A binder for this site on the ribosome maturation factor RimM has to cover aliphatic and tryptophan side chains while accommodating the acidic residues and polar loop backbone beside them. Burying the first kind is generally favorable, but burying the second costs energy unless new hydrogen bonds replace those to water.

Target sequence: MQPKSVSKEDVTQQRCVILGRVGAAYGIKGWFHLHPFADDPEGWQHVPTWWISPIEPDAEGLAPWRAVVPESLRVHGDGLVVKLTHVDDRNESEALRGYWIGAPRESLPETDSDEYYWADLLGLTVVNAQGDTLGQVDRMIETGANAVLIVLDASGEQPRERLIPFVGDIVRHVDKAAGQILVDWAADW

Starting minibinder, 67 residues: MTEREYLNELFFRGLEIVKLMKKGEATQEDIDYFYRSERIARDNPDFYLLMMILRRQFDVERERLAQ

The predicted pose of the binder on its target:
């Protein structure tokens, strides 16, 4: 039996890398705070189309994404303020509070060796300073405070899942070229 | 200090306490602080998840020290 041709009736669902999460309205002209999920978000202003979702995307970035067009982006404190086309007053920006912002990975700027998007972390091998392999990154979850790596260790008789907070005091180095993340985390934690 | 900054401080101090416990250097005051921090975080669901993750490591070190 030959493989069946894929139907072209798929909905407009799309895989997106999460760029950040929408916070409170900023001012009265449609700007809002954005909590970025990357180290150097200023290059995002050159991405021509962003995507927005009211629900958290799954591990593969699928969500009910709706296209939006960025007008402006500025660094503000430890985050960003953003203006989208056709979001022009405070009521409109406040209605987006809690939404996720995403973009297709291929539309995002390249990153330096010490910069990363969350999607780039999936599948990397997690090791500690003692030389223990703790598993591979299965997914990331957002807690509102900090991200958490879900690390799946399939080396034993049964899979073991480790939850490792993605913070600088724990995650020491992300080596994209070697495919590894170095963490300060004990093997029995 | 903002609430987010305060809750982050509680988390990072809790992490330091677990590390001290692993070295055998934590005091009873450190351990009491950890329990208090967990109770304070309970009212913030996003942050409480982080504290519950850290609590597992805290329990591992408490069990090891009791041996």
């Amino acid at each position: 039996m030959q493989p069946k041709s894929v139907s072209k009736e798929d909905v407009t669902q799309q895989r997106c890398v999460i760029l950040g999460r929408v916070g409170a309205a900023y001012g009265i002209k449609g700007w809002f705070h954005l909590h970025p999920f990357a180290d150097d978000p200023e290059g995002w202003q050159h991405v021509p189309t962003w995507w927005i979702s009211p629900i958290e995307p799954d591990a593969e970035g699928l969500a009910p994404w709706r296209a939006v067009v960025p007008e402006s982006l500025r660094v503000h404190g430890d985050g960003l303020v953003v203006k989208l086309t056709h979001v022009d007053d405070r009521n409109e920006s406040e209605a987006l509070r809690g939404y996720w912002i995403g973009a297709p990975r291929e539309s995002l700027p390249e990153t330096d060796s010490d910069e990363y998007y969350w999607a780039d972390l999936l599948g990397l091998t997690v090791v500690n300073a003692q030389g223990d392999t703790l598993g591979q990154v299965d997914r990331m979850i957002e807690t509102g405070a900090n991200a958490v790596l879900i690390v799946l260790d399939a080396s034993g008789e049964q899979p073991r899942e480790r939850l490792i907070p993605f913070v600088g005091d724990i995650v020491r180095h992300v080596d994209k070229a070697a495919g590894q993340i170095l963490v300060d985390w004990a093997a029995d934690w | 200090m903002t609430e987010r900054e305060y809750l982050n401080e509680l988390f990072f101090r809790g992490l330091e306490i677990v590390k001290l416990m692993k070295k055998g250097e934590a005091t009873q005051e450190d351990i009491d602080y950890f329990y208090r921090s967990e109770r304070i975080a309970r009212d913030n669901p996003d942050f409480y998840l982080l504290m519950m993750i850290l609590r597992r490591q805290f329990d591992v070190e408490r069990e090891r020290l009791a041996q």

All structures and outcomes here are computed, and none has been checked by experiment. Each step mutates the parent, the best binder so far, and is compared with it. Mutations carry forward only when a variant becomes the parent.

## Step 1: F12A, Q57E

Would the binder bind better or worse after F12A and Q57E?

Prediction: Far worse, apparently. In the parent, F12 covers target V167 and D169, and Q57 lies against target W185 and W189. The variant cannot be placed reliably, perhaps because it loses a ring, puts charge beside the tryptophans, or both.

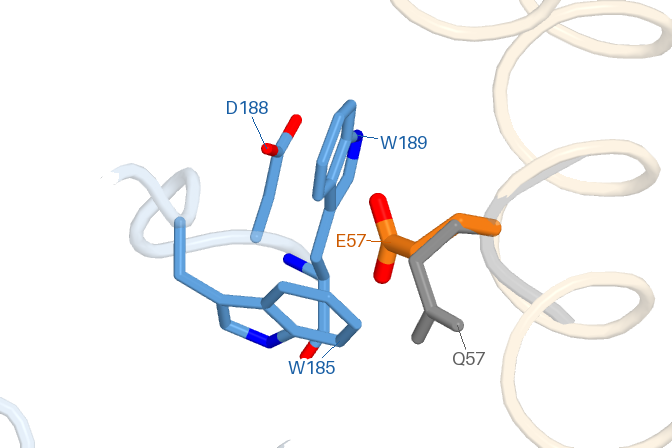
Q57E laid onto the parent's pose, with the old side chain gray, the new one orange, and target W185, D188 and W189 blue. Only one of the repeated predictions is pictured each time, with dashes for its possible hydrogen bonds; the description keeps to bonds found in a majority of the models.

## Step 2: L50Q, V60I

Would L50Q and V60I compromise the binder's hold?

Prediction: Yes, they likely would. Q50 hydrogen-bonds to target T143 and the N146 backbone but gives up leucine's contact with P165, while I60 reaches target W189. Here the new bonds may not repay the lost nonpolar packing.

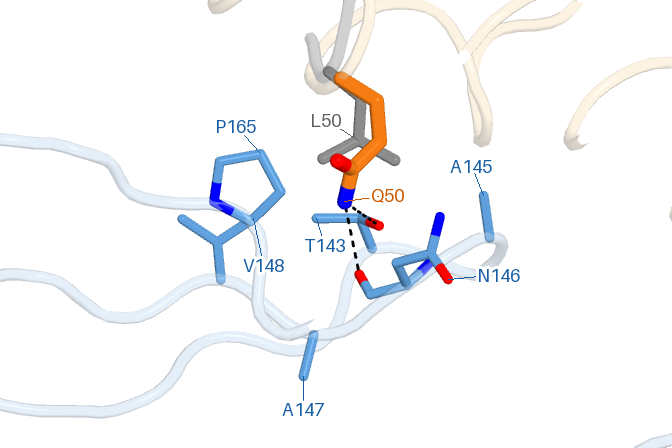
L50Q beside target T143, N146 and P165.

## Step 3: R4P, L15I, D46S, F47M

How do R4P, L15I, D46S and F47M rate for binding?

Prediction: Very harmful, most likely. The parent's R4 hydrogen-bonds to the target's A145 backbone, while L15, D46 and F47 touch target I170, G144 and A145 respectively. No dependable pose emerges. Proline may disturb the first helix, but any of these mutations could contribute.

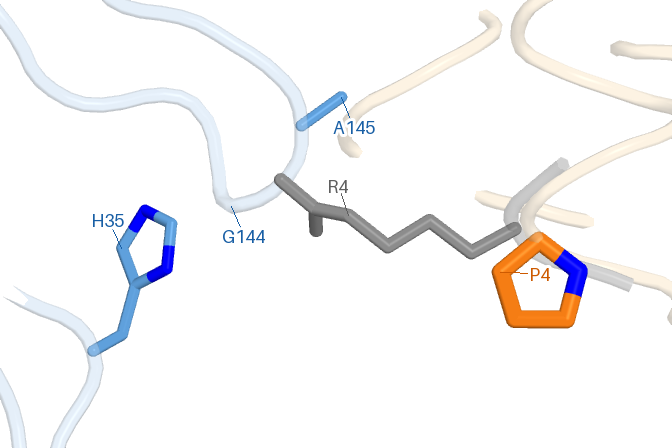
R4P laid onto the parent's pose near target H35, G144 and A145.

## Step 4: R13E, K22H, L49F, L50N

Could R13E, K22H, L49F and L50N cost the binder some grip?

Prediction: Yes, the grip loosens. F49 extends beyond target T143 to I141, V148 and L163, H22 still meets target W189, and position 13 stays outside the interface. N50 trades packing against target N146 and P165 for a hydrogen bond to T143, a plausible source of the loss.

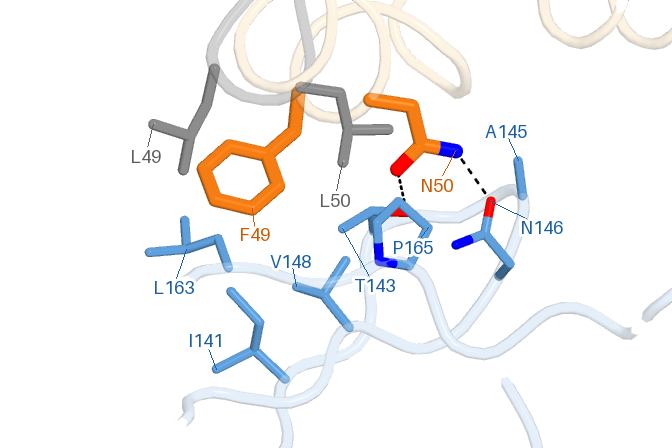
L50N and L49F among target T143, N146, L163 and P165.

## Step 5: L50H, I53A

Could L50H and I53A give a tighter hold?

Prediction: No, a much looser one, with no trustworthy pose. The parent's I53 nestles among target V148, L163, P165 and W185, with L50 also against P165. Alanine probably leaves a cavity, and histidine may fit poorly beside it.

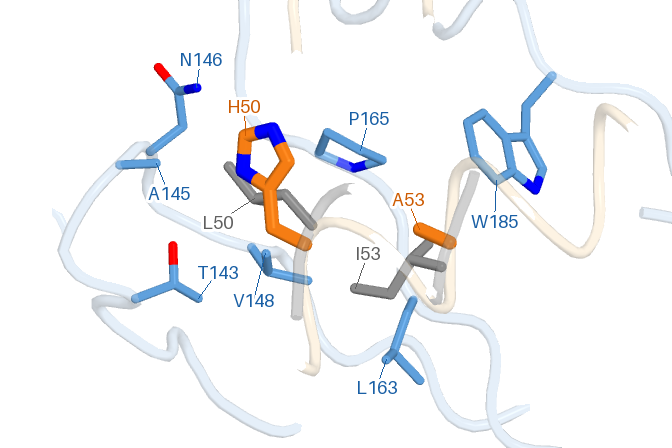
L50H and I53A facing target V148, L163, P165 and W185.

## Step 6: D46E, E61F

Would binding be better or worse after D46E and E61F?

Prediction: Much worse, it seems. The parent's D46 touches target G144, and E61 hydrogen-bonds to target W189 near the like-charged D188. Phenylalanine cannot keep that bond and a longer acid may crowd the glycine, though the variant's placement is too uncertain to tell.

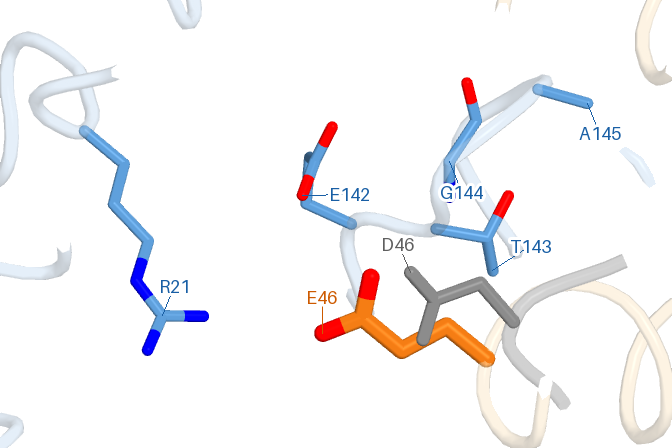
D46E near target T143, G144 and A145.

## Step 7: F12N, E61V

Are F12N and E61V likely to compromise the hold?

Prediction: Yes, severely, leaving no convincing bound arrangement. The mutations remove the ring over target V167 and D169 and the carboxylate bonded to target W189. Either loss could matter.

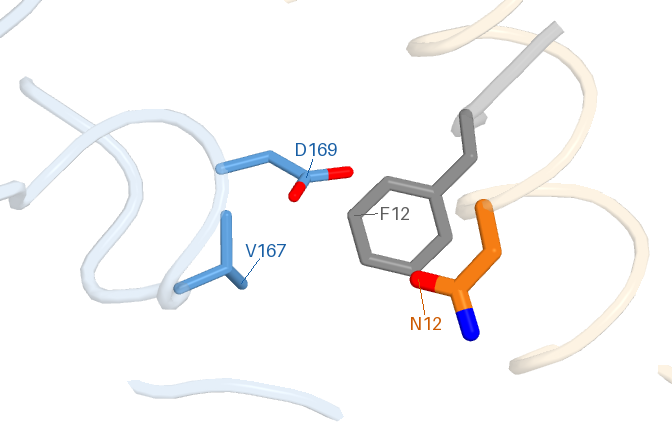
F12N beside target V167 and D169.

## Step 8: K22H, F47W

How do K22H and F47W rate as changes to binding?

Prediction: Strongly beneficial, most likely, and this variant becomes the parent. H22 keeps lysine's partner, target W189, and W47 keeps phenylalanine's, target A145, while binder R4 loses its bond to the A145 backbone. The new rings may fit more snugly, but the contacts alone do not explain the gain.

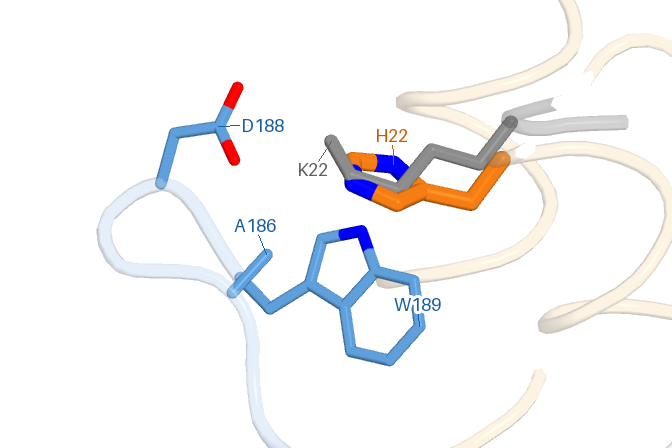
K22H beside target A186, D188 and W189.

## Step 9: N8S, L50Q, Q57P, V60I

Could N8S, L50Q, Q57P and V60I weaken the grip?

Prediction: No, it tightens, making this the parent. S8 lets go of target N146, while Q50 hydrogen-bonds to that residue's side chain and backbone. P57 stays against target W185 and W189, and I60 settles against target D188 and W189. L50Q and V60I fare worse in step 2, so context seems to matter: perhaps shortening binder N8 frees N146 for glutamine.

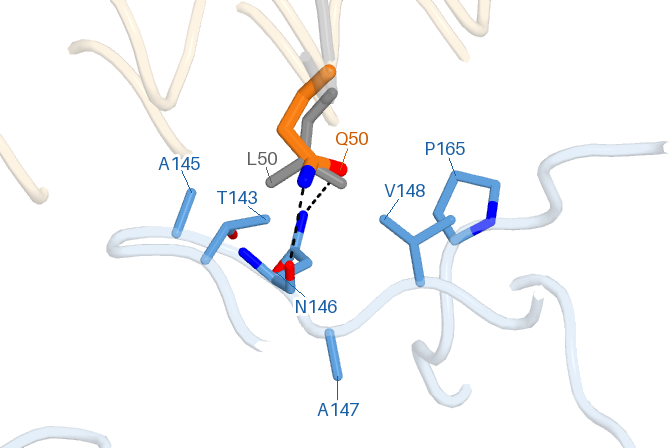
L50Q beside target A145, N146 and P165.

## Step 10: F11N, F12S

Could F11N and F12S tighten the hold?

Prediction: No, it loosens. N11 swaps ring contact with target P165 for a hydrogen bond to N146, and S12 no longer reaches target V167 or D169. Small polar residues seem poor substitutes for this aromatic pair.

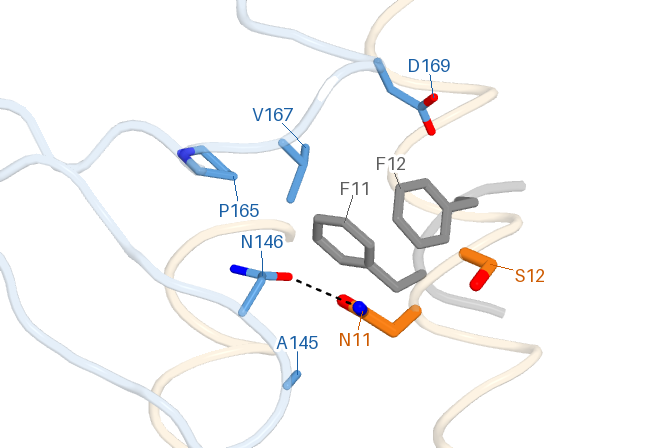
F11N and F12S near target N146, P165, V167 and D169.

## Step 11: F12L, I60V

Is binding better or worse with F12L and I60V?

Prediction: Worse, apparently. L12 touches target D169 but misses V167, while V60 keeps isoleucine's partners. Binder Q50 also loses packing against target A145 and N146. Less buried surface may account for the decline.

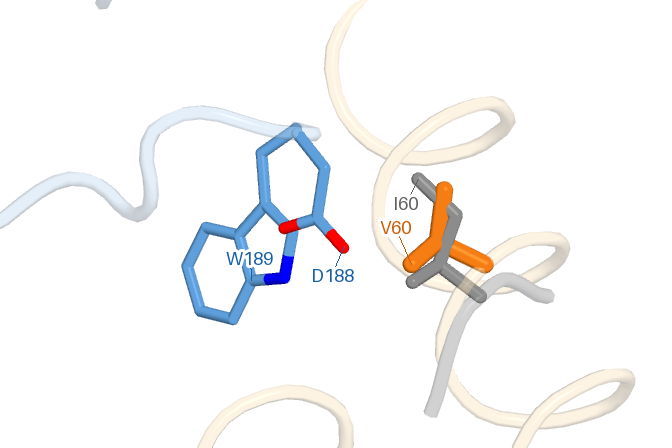
I60V beside target D188 and W189.

## Step 12: Q50E, P57A

Would Q50E and P57A undermine the hold?

Prediction: Unlikely; it probably stays about the same, and the parent is kept. E50 preserves the hydrogen bonding to target N146 and extends it to T143. A57 retains target W189 but loses W185. These gains and losses may cancel.

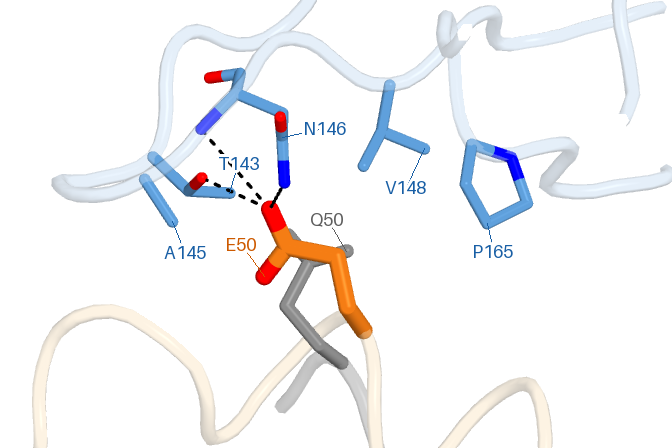
Q50E beside target T143, A145 and N146.

## Step 13: H22R, P57K

How should H22R and P57K be rated for binding?

Prediction: Very harmful, most likely. R22 keeps target W189 and adds a salt bridge to D188, K57 still meets target W185 and W189, and binder Q50 slips off target A145. These contacts hardly explain so large a drop; replacing compact rings with flexible, charged chains may be costly.

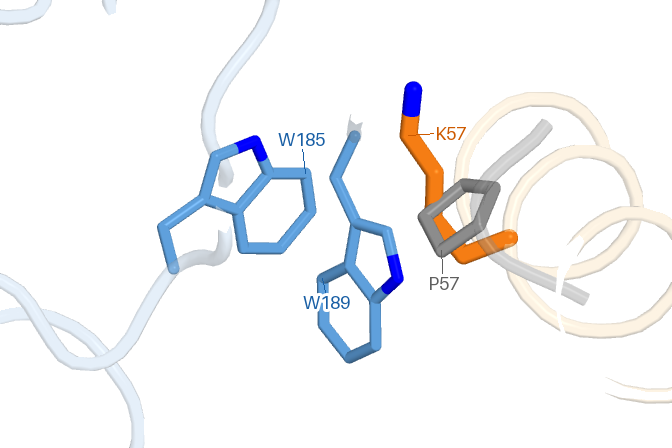
P57K against target W185 and W189.

## Step 14: F12H, G14S, L49F, Q50N

Could F12H, G14S, L49F and Q50N cost any grip?

Prediction: No, it stays much as before, and the parent remains. H12 still covers target V167 and D169, now hydrogen-bonding to the latter, and position 14 stays clear of the target. F49 gains target I141, T143 and L163, possibly offsetting N50, which bonds to target T143 and N146 but loses glutamine's packing and backbone bond.

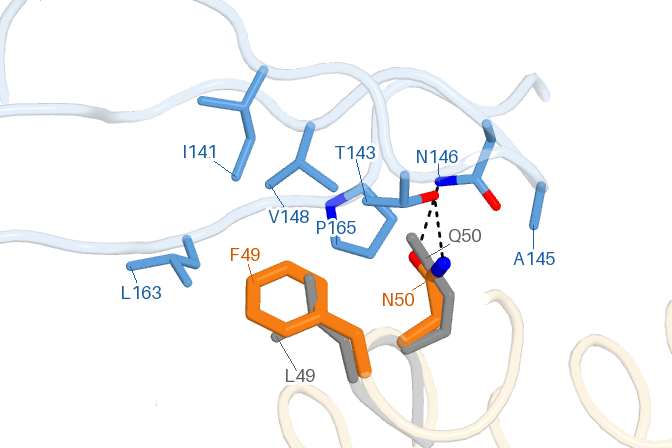
Q50N and L49F among target I141, T143, N146 and L163.

## Step 15: R4E, L49F

Could R4E and L49F give the binder a firmer hold?

Prediction: Yes, a tighter one, and this becomes the parent. Where leucine only grazes target T143, F49 rests against T143 and L163, and binder W47 now also reaches target N146. The added packing seems to outweigh losing R4's salt bridge to target D78 and hydrogen bond to the G144 backbone, though neither mutation is tested alone.

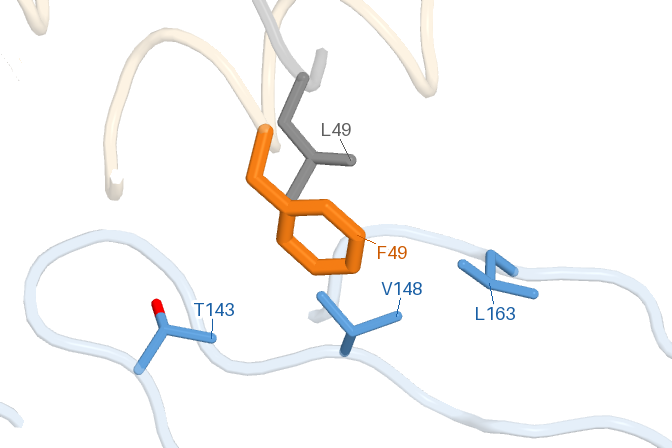
L49F beside target T143, V148 and L163.

## Step 16: F11L, F12W, D46H, W47L

Would the binder do better or worse with F11L, F12W, D46H and W47L?

Prediction: Far worse, apparently. L11 and W12 retain the old partners, but H46 leaves target G144, L47 leaves target A145 and N146, and binder Q50 loses its bond to the N146 backbone. Releasing this target loop is a plausible cause.

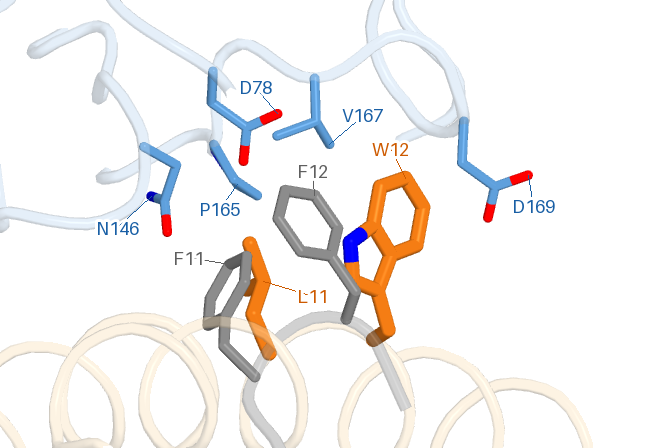
F12W and F11L near target N146, P165, V167 and D169.

## Step 17: L15W, E61L

Would L15W and E61L compromise the hold?

Prediction: Unlikely; it probably stays similar, so the parent stands. W15 spreads beyond target I170 to D184, W185 and W189. That gain may be offset as L61 gives up the hydrogen bond to target W189 and binder K19 loses its links to target D169 and D184.

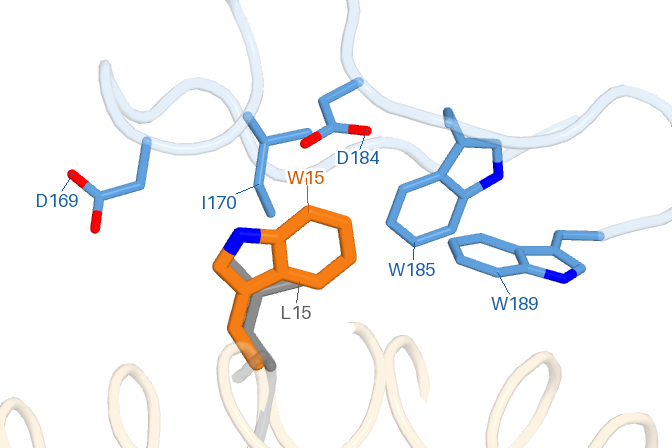
L15W among target I170, D184, W185 and W189.

## What the target wants

The best design comes from step 15 and is predicted to bind far better than the start. It carries R4E, N8S, K22H, F47W, L49F, L50Q, Q57P and V60I.

Final sequence: MTEEEYLSELFFRGLEIVKLMHKGEATQEDIDYFYRSERIARDNPDWYFQMMILRRPFDIERERLAQ

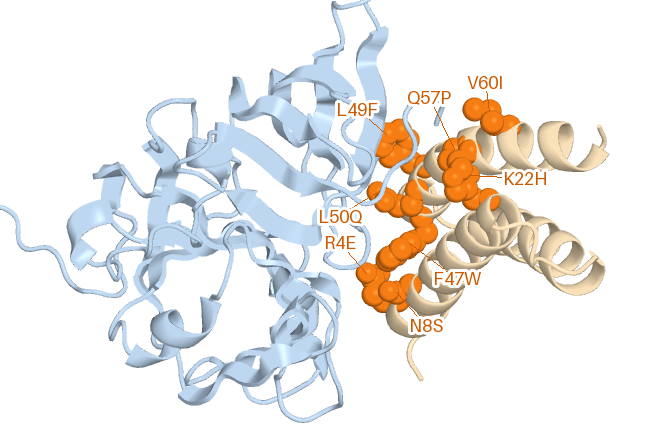
The final complex, with the target pale blue, the binder pale orange and side chains that differ from the start as orange spheres.

The predictions favor a nonpolar center: binder I53 among target V148, L163, P165 and W185, F11 on target P165, L15 on target I170, and a ring at position 12 over target V167. Along the target's T143 to N146 loop, they favor aromatic residues at binder positions 47 and 49 and, given suitable neighbors, a hydrogen-bonding side chain at 50 that reaches the backbone. Target W189 is best surrounded by binder V18, H22, P57, I60 and the hydrogen-bonding E61, with binder K19 pairing with target D184 nearby.

Because mutations come in groups, single-position lessons remain inferences. Still, the predictions discourage small residues at binder positions 12 and 53, losing the ring at 47, and charge at 57. Extra contacts alone do not ensure better predicted binding.